Tuning an antibody Fv against a bacterial transcriptional regulator

A tyrosine in a loop near the target's N-terminus stood out at this site, because both chains of the starting antibody gathered around it. The target was a predicted bacterial transcriptional regulator, possibly just one domain of it. Every structure and binding effect described here was computed, not measured.

Target sequence: MNDVTFNHYDSANYLKTEEDIAGYLEAVMEEAEDDPVCIARALGVVARARNMSQLARDVGMSRQGLDKALSGDSNPTLGTVLKVAHALGLRMVFVPQDAHAAK

Starting Fv: VH: EVQLVESGGGLVQPGGSLRLSCAASGFKFSIFFMNWVRQAPGKGLEWVGEIIPKSGRYTTHYAESVKGRFTISRDDSKNSLYLQMNSLKTEDTAVYYCARVLPSDFSFSSKRDIYAPWGQGTTVTVSS VL: DIVMTQTPLSLSVTPGQPASISCKSSQSLLDSYGKNQLNWVLQKPGQSPQRLIYEASKRLSGVPDRFSGSGSGTDFTLKISRVEAEDVGVYYCMQLYDLLTFGQGTKLEIK

Co-folded model of the target and the binder:
Amino acid sequence: MNDVTFNHYDSANYLKTEEDIAGYLEAVMEEAEDDPVCIARALGVVARARNMSQLARDVGMSRQGLDKALSGDSNPTLGTVLKVAHALGLRMVFVPQDAHAAK
Amino acid sequence: EVQLVESGGGLVQPGGSLRLSCAASGFKFSIFFMNWVRQAPGKGLEWVGEIIPKSGRYTTHYAESVKGRFTISRDDSKNSLYLQMNSLKTEDTAVYYCARVLPSDFSFSSKRDIYAPWGQGTTVTVSS
Amino acid sequence: DIVMTQTPLSLSVTPGQPASISCKSSQSLLDSYGKNQLNWVLQKPGQSPQRLIYEASKRLSGVPDRFSGSGSGTDFTLKISRVEAEDVGVYYCMQLYDLLTFGQGTKLEIK
Repeated sequence: MNDVTFNHYDSANYLKTEEDIAGYLEAVMEEAEDDPVCIARALGVVARARNMSQLARDVGMSRQGLDKALSGDSNPTLGTVLKVAHALGLRMVFVPQDAHAAK
Repeated sequence: EVQLVESGGGLVQPGGSLRLSCAASGFKFSIFFMNWVRQAPGKGLEWVGEIIPKSGRYTTHYAESVKGRFTISRDDSKNSLYLQMNSLKTEDTAVYYCARVLPSDFSFSSKRDIYAPWGQGTTVTVSS
Repeated sequence: DIVMTQTPLSLSVTPGQPASISCKSSQSLLDSYGKNQLNWVLQKPGQSPQRLIYEASKRLSGVPDRFSGSGSGTDFTLKISRVEAEDVGVYYCMQLYDLLTFGQGTKLEIK
């Protein structure tokens, strides 16, 4: 099947640089912090903006399998999420929440 | 509560200029595609233009009828959207609304409100 | 640009009777997430527009269940099962697949 056509309002259309990706992921985490699958779906949006086929090769998955794993409709393993993040040039870190700032 | 409040409208002669503002509150302004939509007296809704979020480098798009005359900008730190209107024509007479569009990939987490994404509008009258 | 065509442009309905409005787009509004990017908007007399339906069929909070949307791809329908006096106004379909465009509007009146 040929390339998927993104609608105008799909964020994947606009993620050109590392700065774009970082800003997008920050915005997703701020908006959807309590959504249990938000990381996988956000990585899927980033993957579509870059090159889904190349990413699938880099992490050892079929393109269709990777697309499903990052769709937000399934629950990928932590291993899959980490491999995808690394292949996208991202490093996952834990940052303490500032209880005073959060209130 | 989500609010969009337009201001800056008024009476202006053809060839004049006006700057409209839209103050936003109650939502994460920086993630939204922000739009201007207008309604001429007795007419339907007409899209004027948009400005894309920071992730899209604040790129703007305009309806052909206003291209080259109108400029849209935003200030995410002030939750504000602007429309600079130059070389105004009588056909630009309308109520101007600001409107928000959530990226389609955010639909799983967004709140819905029956009165978002529209404010009350601000009226621009261009006449001699 | 995506052209949105509404029919009818005017509708006069006896209170308590159903109403139906059609909207056709010049190209498919089905996005890569499987969602139809079509909204229905109501502008009551003297008021700003307000959204009723998003993604073709989903009601916003506070919208009565007598309003229902259906359709996919290029053909969409808004139905009101029992029209009430407060439903008068102009109904617009609005697409969010590409740069926003609107149907011409359907004026709903009570007769």

Antibody residues are marked heavy or light, and unmarked residues belong to the target. Numbering is sequential along each chain. Each step was made from the parent, meaning the best design so far, and its mutations were carried forward only if it ranked better.

Step 1 was heavy G56K + heavy V101L + light L99V. The glycine had grazed Y14, the valine lay against Y9, and the leucine against H8. The variant ranked worse. Both swapped hydrophobic residues kept their partners and the lysine found none, while heavy R57 lost a hydrogen bond to T17. No single culprit was evident.

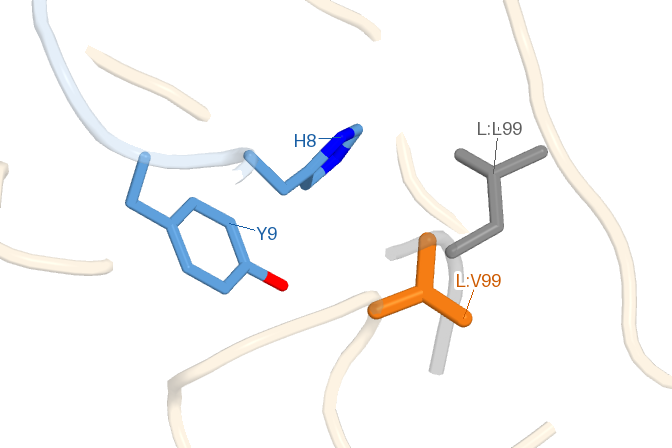
Light L99V beside H8 and Y9, with the old side chain gray, the new one orange and target residues blue. The close-ups each come from a single predicted structure, whose polar contacts are dashed; some don't hold up in repeat predictions, and the text doesn't count them.

Step 2, heavy S55I, replaced a CDR-H2 serine that only brushed Y14, L15 and D20. It gave a predicted gain and became the parent. The isoleucine settled against S11 and Y24, suggesting that a larger, nonpolar side chain reached helical surface the serine had left uncovered.

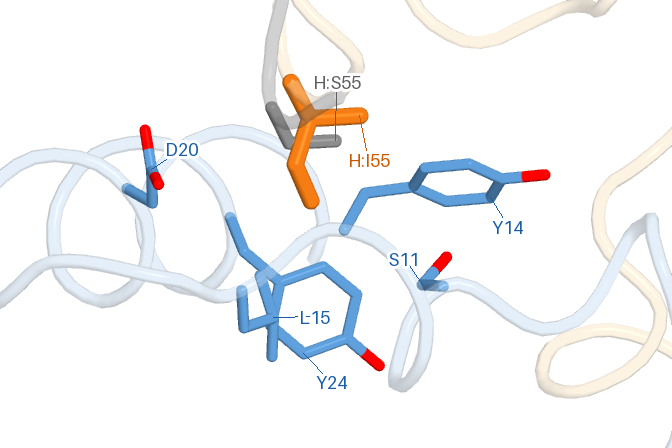
Heavy S55I among target S11, Y14, L15, D20 and Y24.

Step 3 combined heavy P103D + light D98Q + light L99T. The proline had skimmed Y9 and S11, the aspartate made a backbone hydrogen bond with Y9, and the leucine rested on H8. The set underperformed in silico. All three replacements made only glancing contact, and heavy S104 lost its backbone pairing with Y9, so the hold on this loop probably loosened.

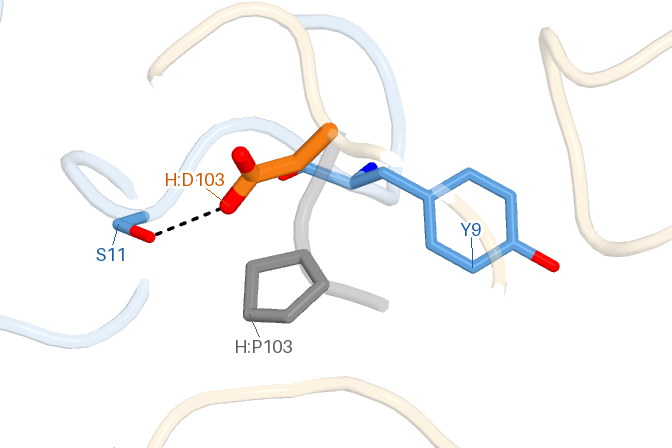
Heavy P103D near target Y9 and S11.

Step 4 was light S32R, at a CDR-L1 position loosely touching F6 and D10. The ranking hardly moved. The arginine formed a salt bridge with D67 but also pressed against positively charged R48, and light Y33 lost some packing. These effects may have cancelled.

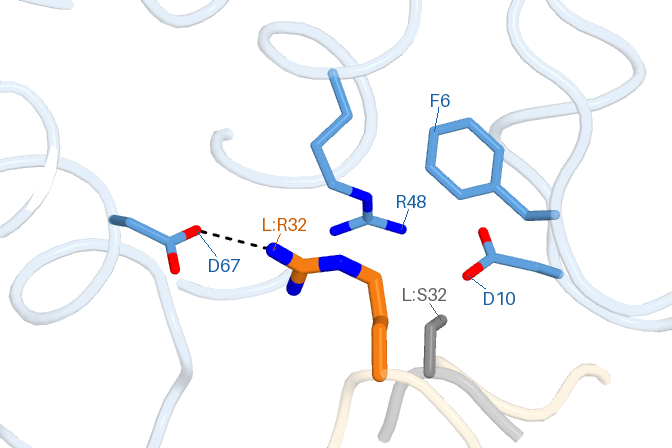
Light S32R with target F6, D10, R48 and D67.

Step 5 tried heavy I55P + light D31E + light Y33F. The isoleucine had contacted S11 and Y24, the aspartate grazed N7, and the tyrosine hydrogen-bonded to D10 and R48. The result was level with the parent. Proline made little contact, glutamate leaned on N7, and phenylalanine lay against R41 and R48 without the hydrogen bonds. New packing perhaps offset the losses.

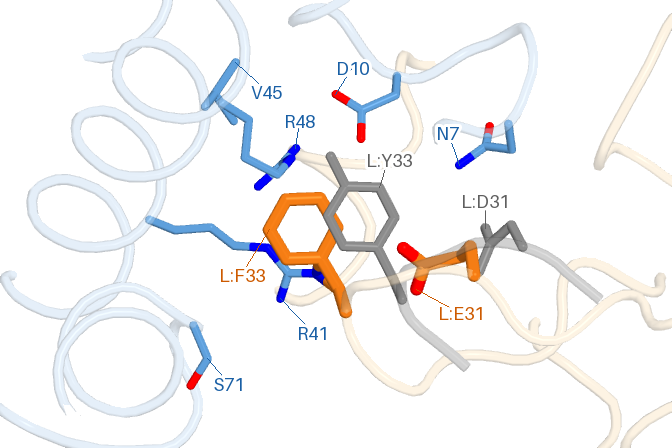
Light Y33F and light D31E facing target N7, D10, R41 and R48.

Step 6 was heavy K28T + heavy S107R + heavy D113Y. The lysine had a salt bridge with E30, while the two CDR-H3 residues had no stable partner. By the model, this variant was more likely to bind, and it was kept. The threonine hydrogen-bonded to E31 and the arginine lay against Y9, with the tyrosine still unengaged. Either new contact could have helped, and arginine's flat, charged end generally suits aromatic rings.

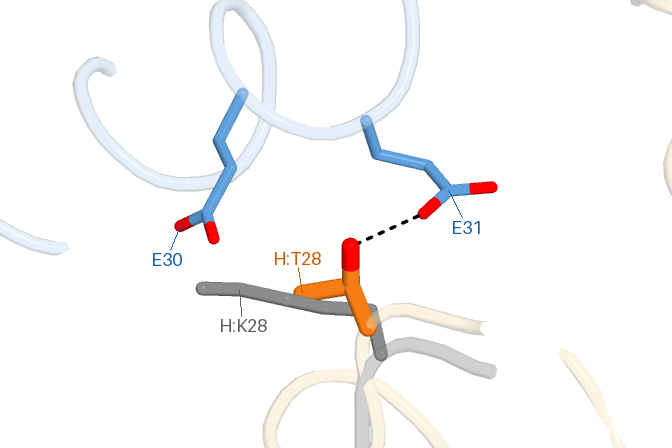
Heavy K28T beside target E30 and E31.

Step 7, heavy F32Y, added a hydroxyl to a CDR-H1 ring with no lasting target contact. It made no appreciable difference in silico. The tyrosine only just reached E31, apparently too lightly to matter.

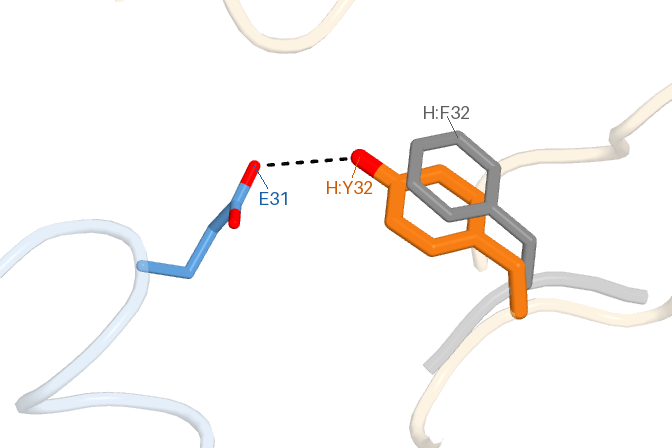
Heavy F32Y near target E31.

Step 8 made the same substitution in CDR-H3, heavy F108Y, where the ring nestled among D35, V37, C38 and R41. This was predicted to destabilize the complex. Only the R41 contact survived. A hydroxyl is costly to bury without a partner, and it may have pushed the ring off the nonpolar V37 and C38.

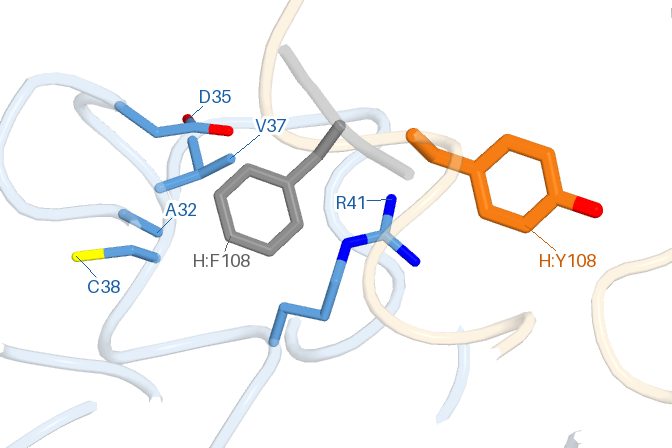
Heavy F108Y among target A32, D35, V37, C38 and R41.

Step 9 was heavy I55S + heavy F106L + heavy R112K. In this parent the isoleucine touched S11 and Y14, the phenylalanine covered Y24, V28 and E31, and the arginine met A32 and the E31 backbone. The variant ranked about the same. Serine made only faint contact and leucine kept just V28, but lysine added a salt bridge with E31, which may have compensated.

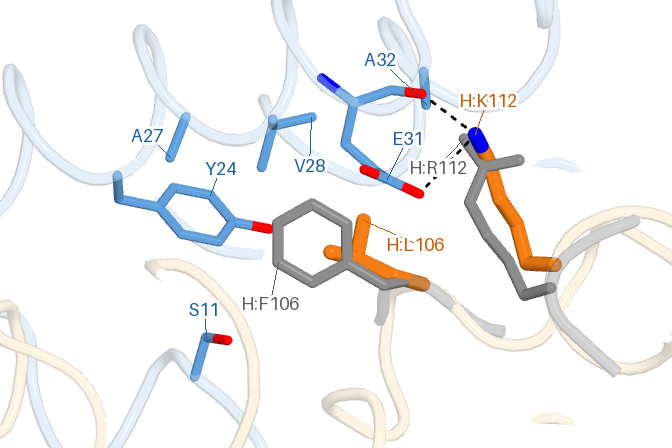
Heavy F106L and heavy R112K with target Y24, V28, E31 and A32.

Step 10 brought heavy R57D + heavy F108L + light D98E. The arginine had paired with D20, the phenylalanine filled the patch around V37, and the aspartate had its backbone bond with Y9. A predicted loss followed. The new aspartate found no partner, leucine retained only R41, and glutamate shifted to H8. The missing salt bridge and reduced packing were both plausible causes.

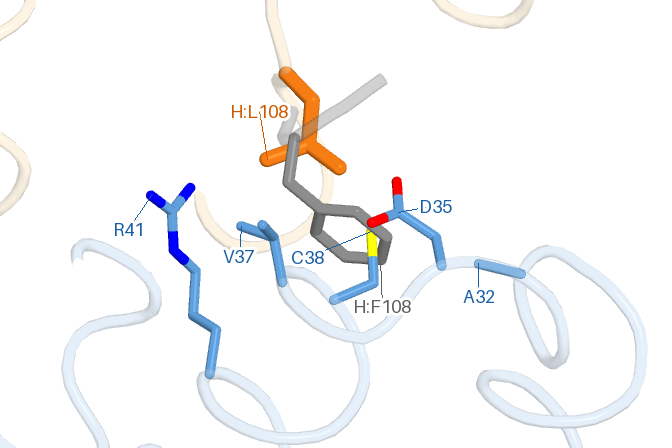
Heavy F108L against target D35, V37, C38 and R41.

Step 11 was heavy S104V + heavy R107E + light Y97S. The serine had paired backbone to backbone with Y9, the arginine lay against Y9, and the tyrosine made a backbone hydrogen bond with N7. The model saw neither gain nor loss. Glutamate left Y9, but valine kept the pairing while contacting N7, Y9 and D10, and the new serine paired with the H8 backbone. Those additions may have covered for the arginine.

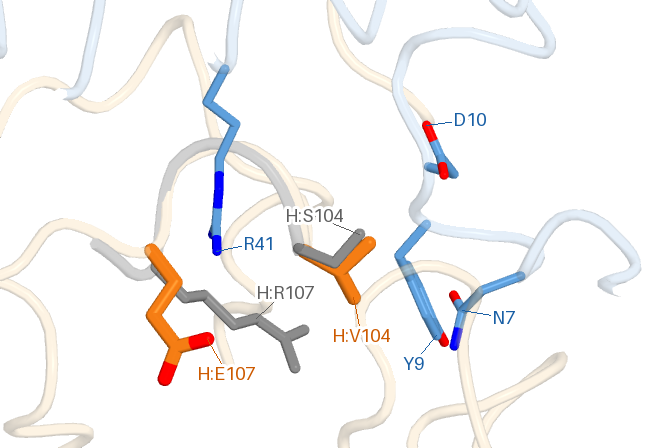
Heavy S104V and heavy R107E with target N7, Y9, D10 and R41.

Step 12 joined heavy L102P + heavy R112K + light S32R. The leucine had grazed Y9, the arginine met A32 and the E31 backbone, and the serine had no steady partner. The combination outperformed the parent in silico and replaced it. Lysine formed a salt bridge with E31, light R32 formed one with D67, and heavy Y113 now engaged E31. Both charged mutations had appeared in neutral steps, so their pairing may have mattered, or the proline, still only brushing Y9, may have shaped CDR-H3.

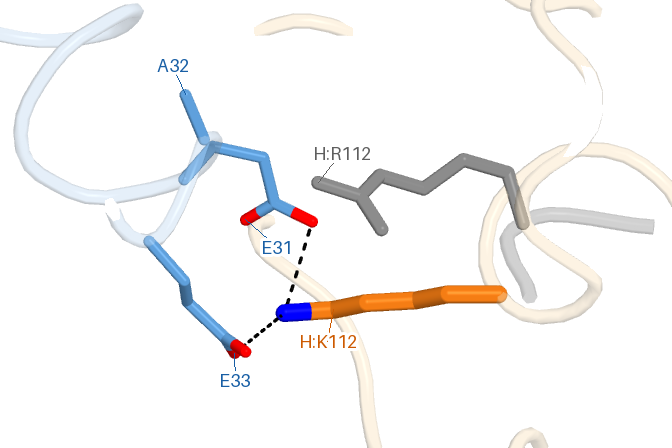
Heavy R112K beside target E31, A32 and E33.

Step 13 was heavy R107D + light R32S + light Y97F. The heavy arginine had contacted Y9 and R41, the light arginine R48 and D67, and the tyrosine N7. This design was less likely to bind, by the model. Aspartate moved to C38, serine to V4 and D10, and phenylalanine engaged N7 and H8. Presumably these did not repay what the arginines had provided, though neighbouring CDR-H3 contacts also disappeared.

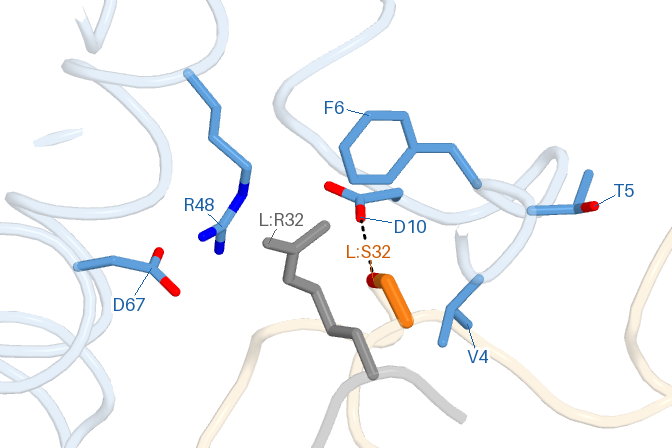
Light R32S with target V4, D10, R48 and D67.

Step 14 combined heavy F32Y + heavy S104A + heavy F106I. Heavy F32 had been unengaged, heavy S104 paired with the Y9 backbone, and heavy F106 spanned Y24, V28, E31 and C38. The set was predicted to stabilize the complex and was carried forward. Unlike in step 7, the tyrosine hydrogen-bonded to E31. Alanine preserved the backbone pairing, isoleucine touched only V28, and heavy F108 regained R41. The E31 bond was a plausible contributor, but its effect was not isolated.

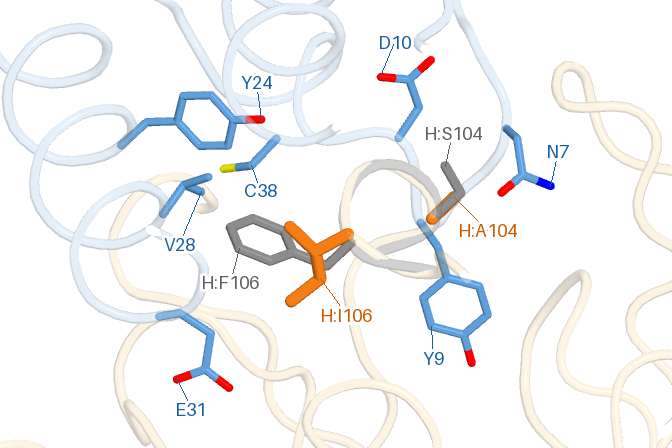
Heavy S104A and heavy F106I with target Y9, Y24, V28, E31 and C38.

Step 15, heavy R107Y, changed only the arginine lying against Y9. The predicted loss was large. The tyrosine went to V37 instead, and the light chain lost its D67 salt bridge and a backbone bond to N7. Since glutamate had been tolerated here in step 11, albeit with other mutations, leaving Y9 was probably not the whole explanation. The bulky ring may have disturbed the wider interface.

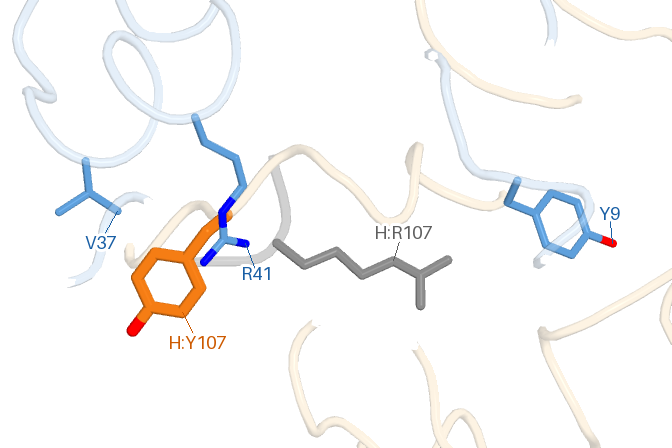
Heavy R107Y among target Y9, V37 and R41.

Step 16 was heavy T28K + heavy I52G + heavy R57G. The threonine had hydrogen-bonded to E31, the isoleucine rested on Y14, and the arginine paired with D20. It ranked worse than the parent. Lysine recovered the E30 salt bridge, but neither glycine held the target. Stripping two contacting side chains from CDR-H2, and perhaps making it floppier, likely cost more.

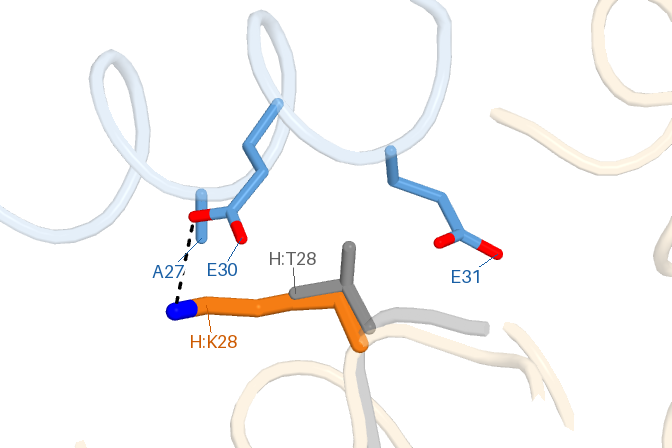
Heavy T28K beside target A27, E30 and E31.

Step 17 tried heavy P103S + heavy R107S + light L99T. The proline had skimmed Y9 and S11, the arginine lay against Y9, and the leucine against H8. The variant underperformed in silico. Heavy S103 hydrogen-bonded to S11 and light T99 made a backbone bond with Y9, but heavy S107 had no partner and light D98 lost its Y9 bond. Small polar residues seemingly could not replace the packing.

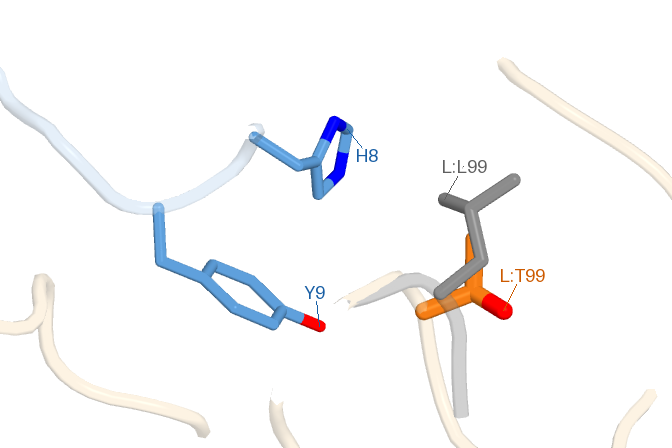
Light L99T next to target H8 and Y9.

The best design overall came from step 14 and ranked far better than the start. It carried heavy K28T + F32Y + S55I + L102P + S104A + F106I + S107R + R112K + D113Y, together with light S32R.

Final Fv: VH: EVQLVESGGGLVQPGGSLRLSCAASGFTFSIYFMNWVRQAPGKGLEWVGEIIPKIGRYTTHYAESVKGRFTISRDDSKNSLYLQMNSLKTEDTAVYYCARVPPADIRFSSKKYIYAPWGQGTTVTVSS VL: DIVMTQTPLSLSVTPGQPASISCKSSQSLLDRYGKNQLNWVLQKPGQSPQRLIYEASKRLSGVPDRFSGSGSGTDFTLKISRVEAEDVGVYYCMQLYDLLTFGQGTKLEIK

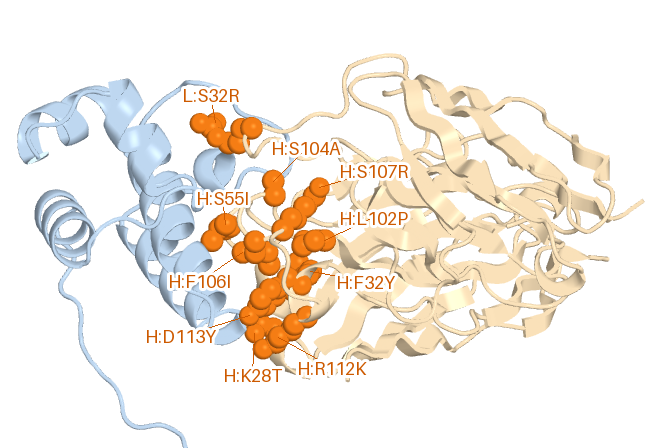
The final complex, with the target pale blue, the antibody pale orange and side chains that differ from the start as orange spheres.

The predictions favored a binder that enclosed the target's N7 to Y9 loop. Heavy F33, V101 and R107 surrounded Y9, heavy E50 and light L99 held H8, and heavy position 104 supplied a backbone pairing that serine, valine and alanine could all make. Along the helices, the favored contacts were largely nonpolar: heavy I52 and I55 at Y14, a hydrophobic heavy 106 at V28, and phenylalanine at heavy 108 for V37 and C38. Heavy D105 added hydrogen bonds to S11 and Y24. Acidic target residues were met by donors or positive charges, with heavy T28, Y32 and K112 around E31, heavy R57 at D20, and light R32 at D10 and D67.

The clearest things to avoid were tyrosine at heavy 107 and, less severely, at heavy 108, each tested alone. The predictions also went against every set that removed heavy R57, replaced heavy P103 or shortened light L99, although those changes always came with others.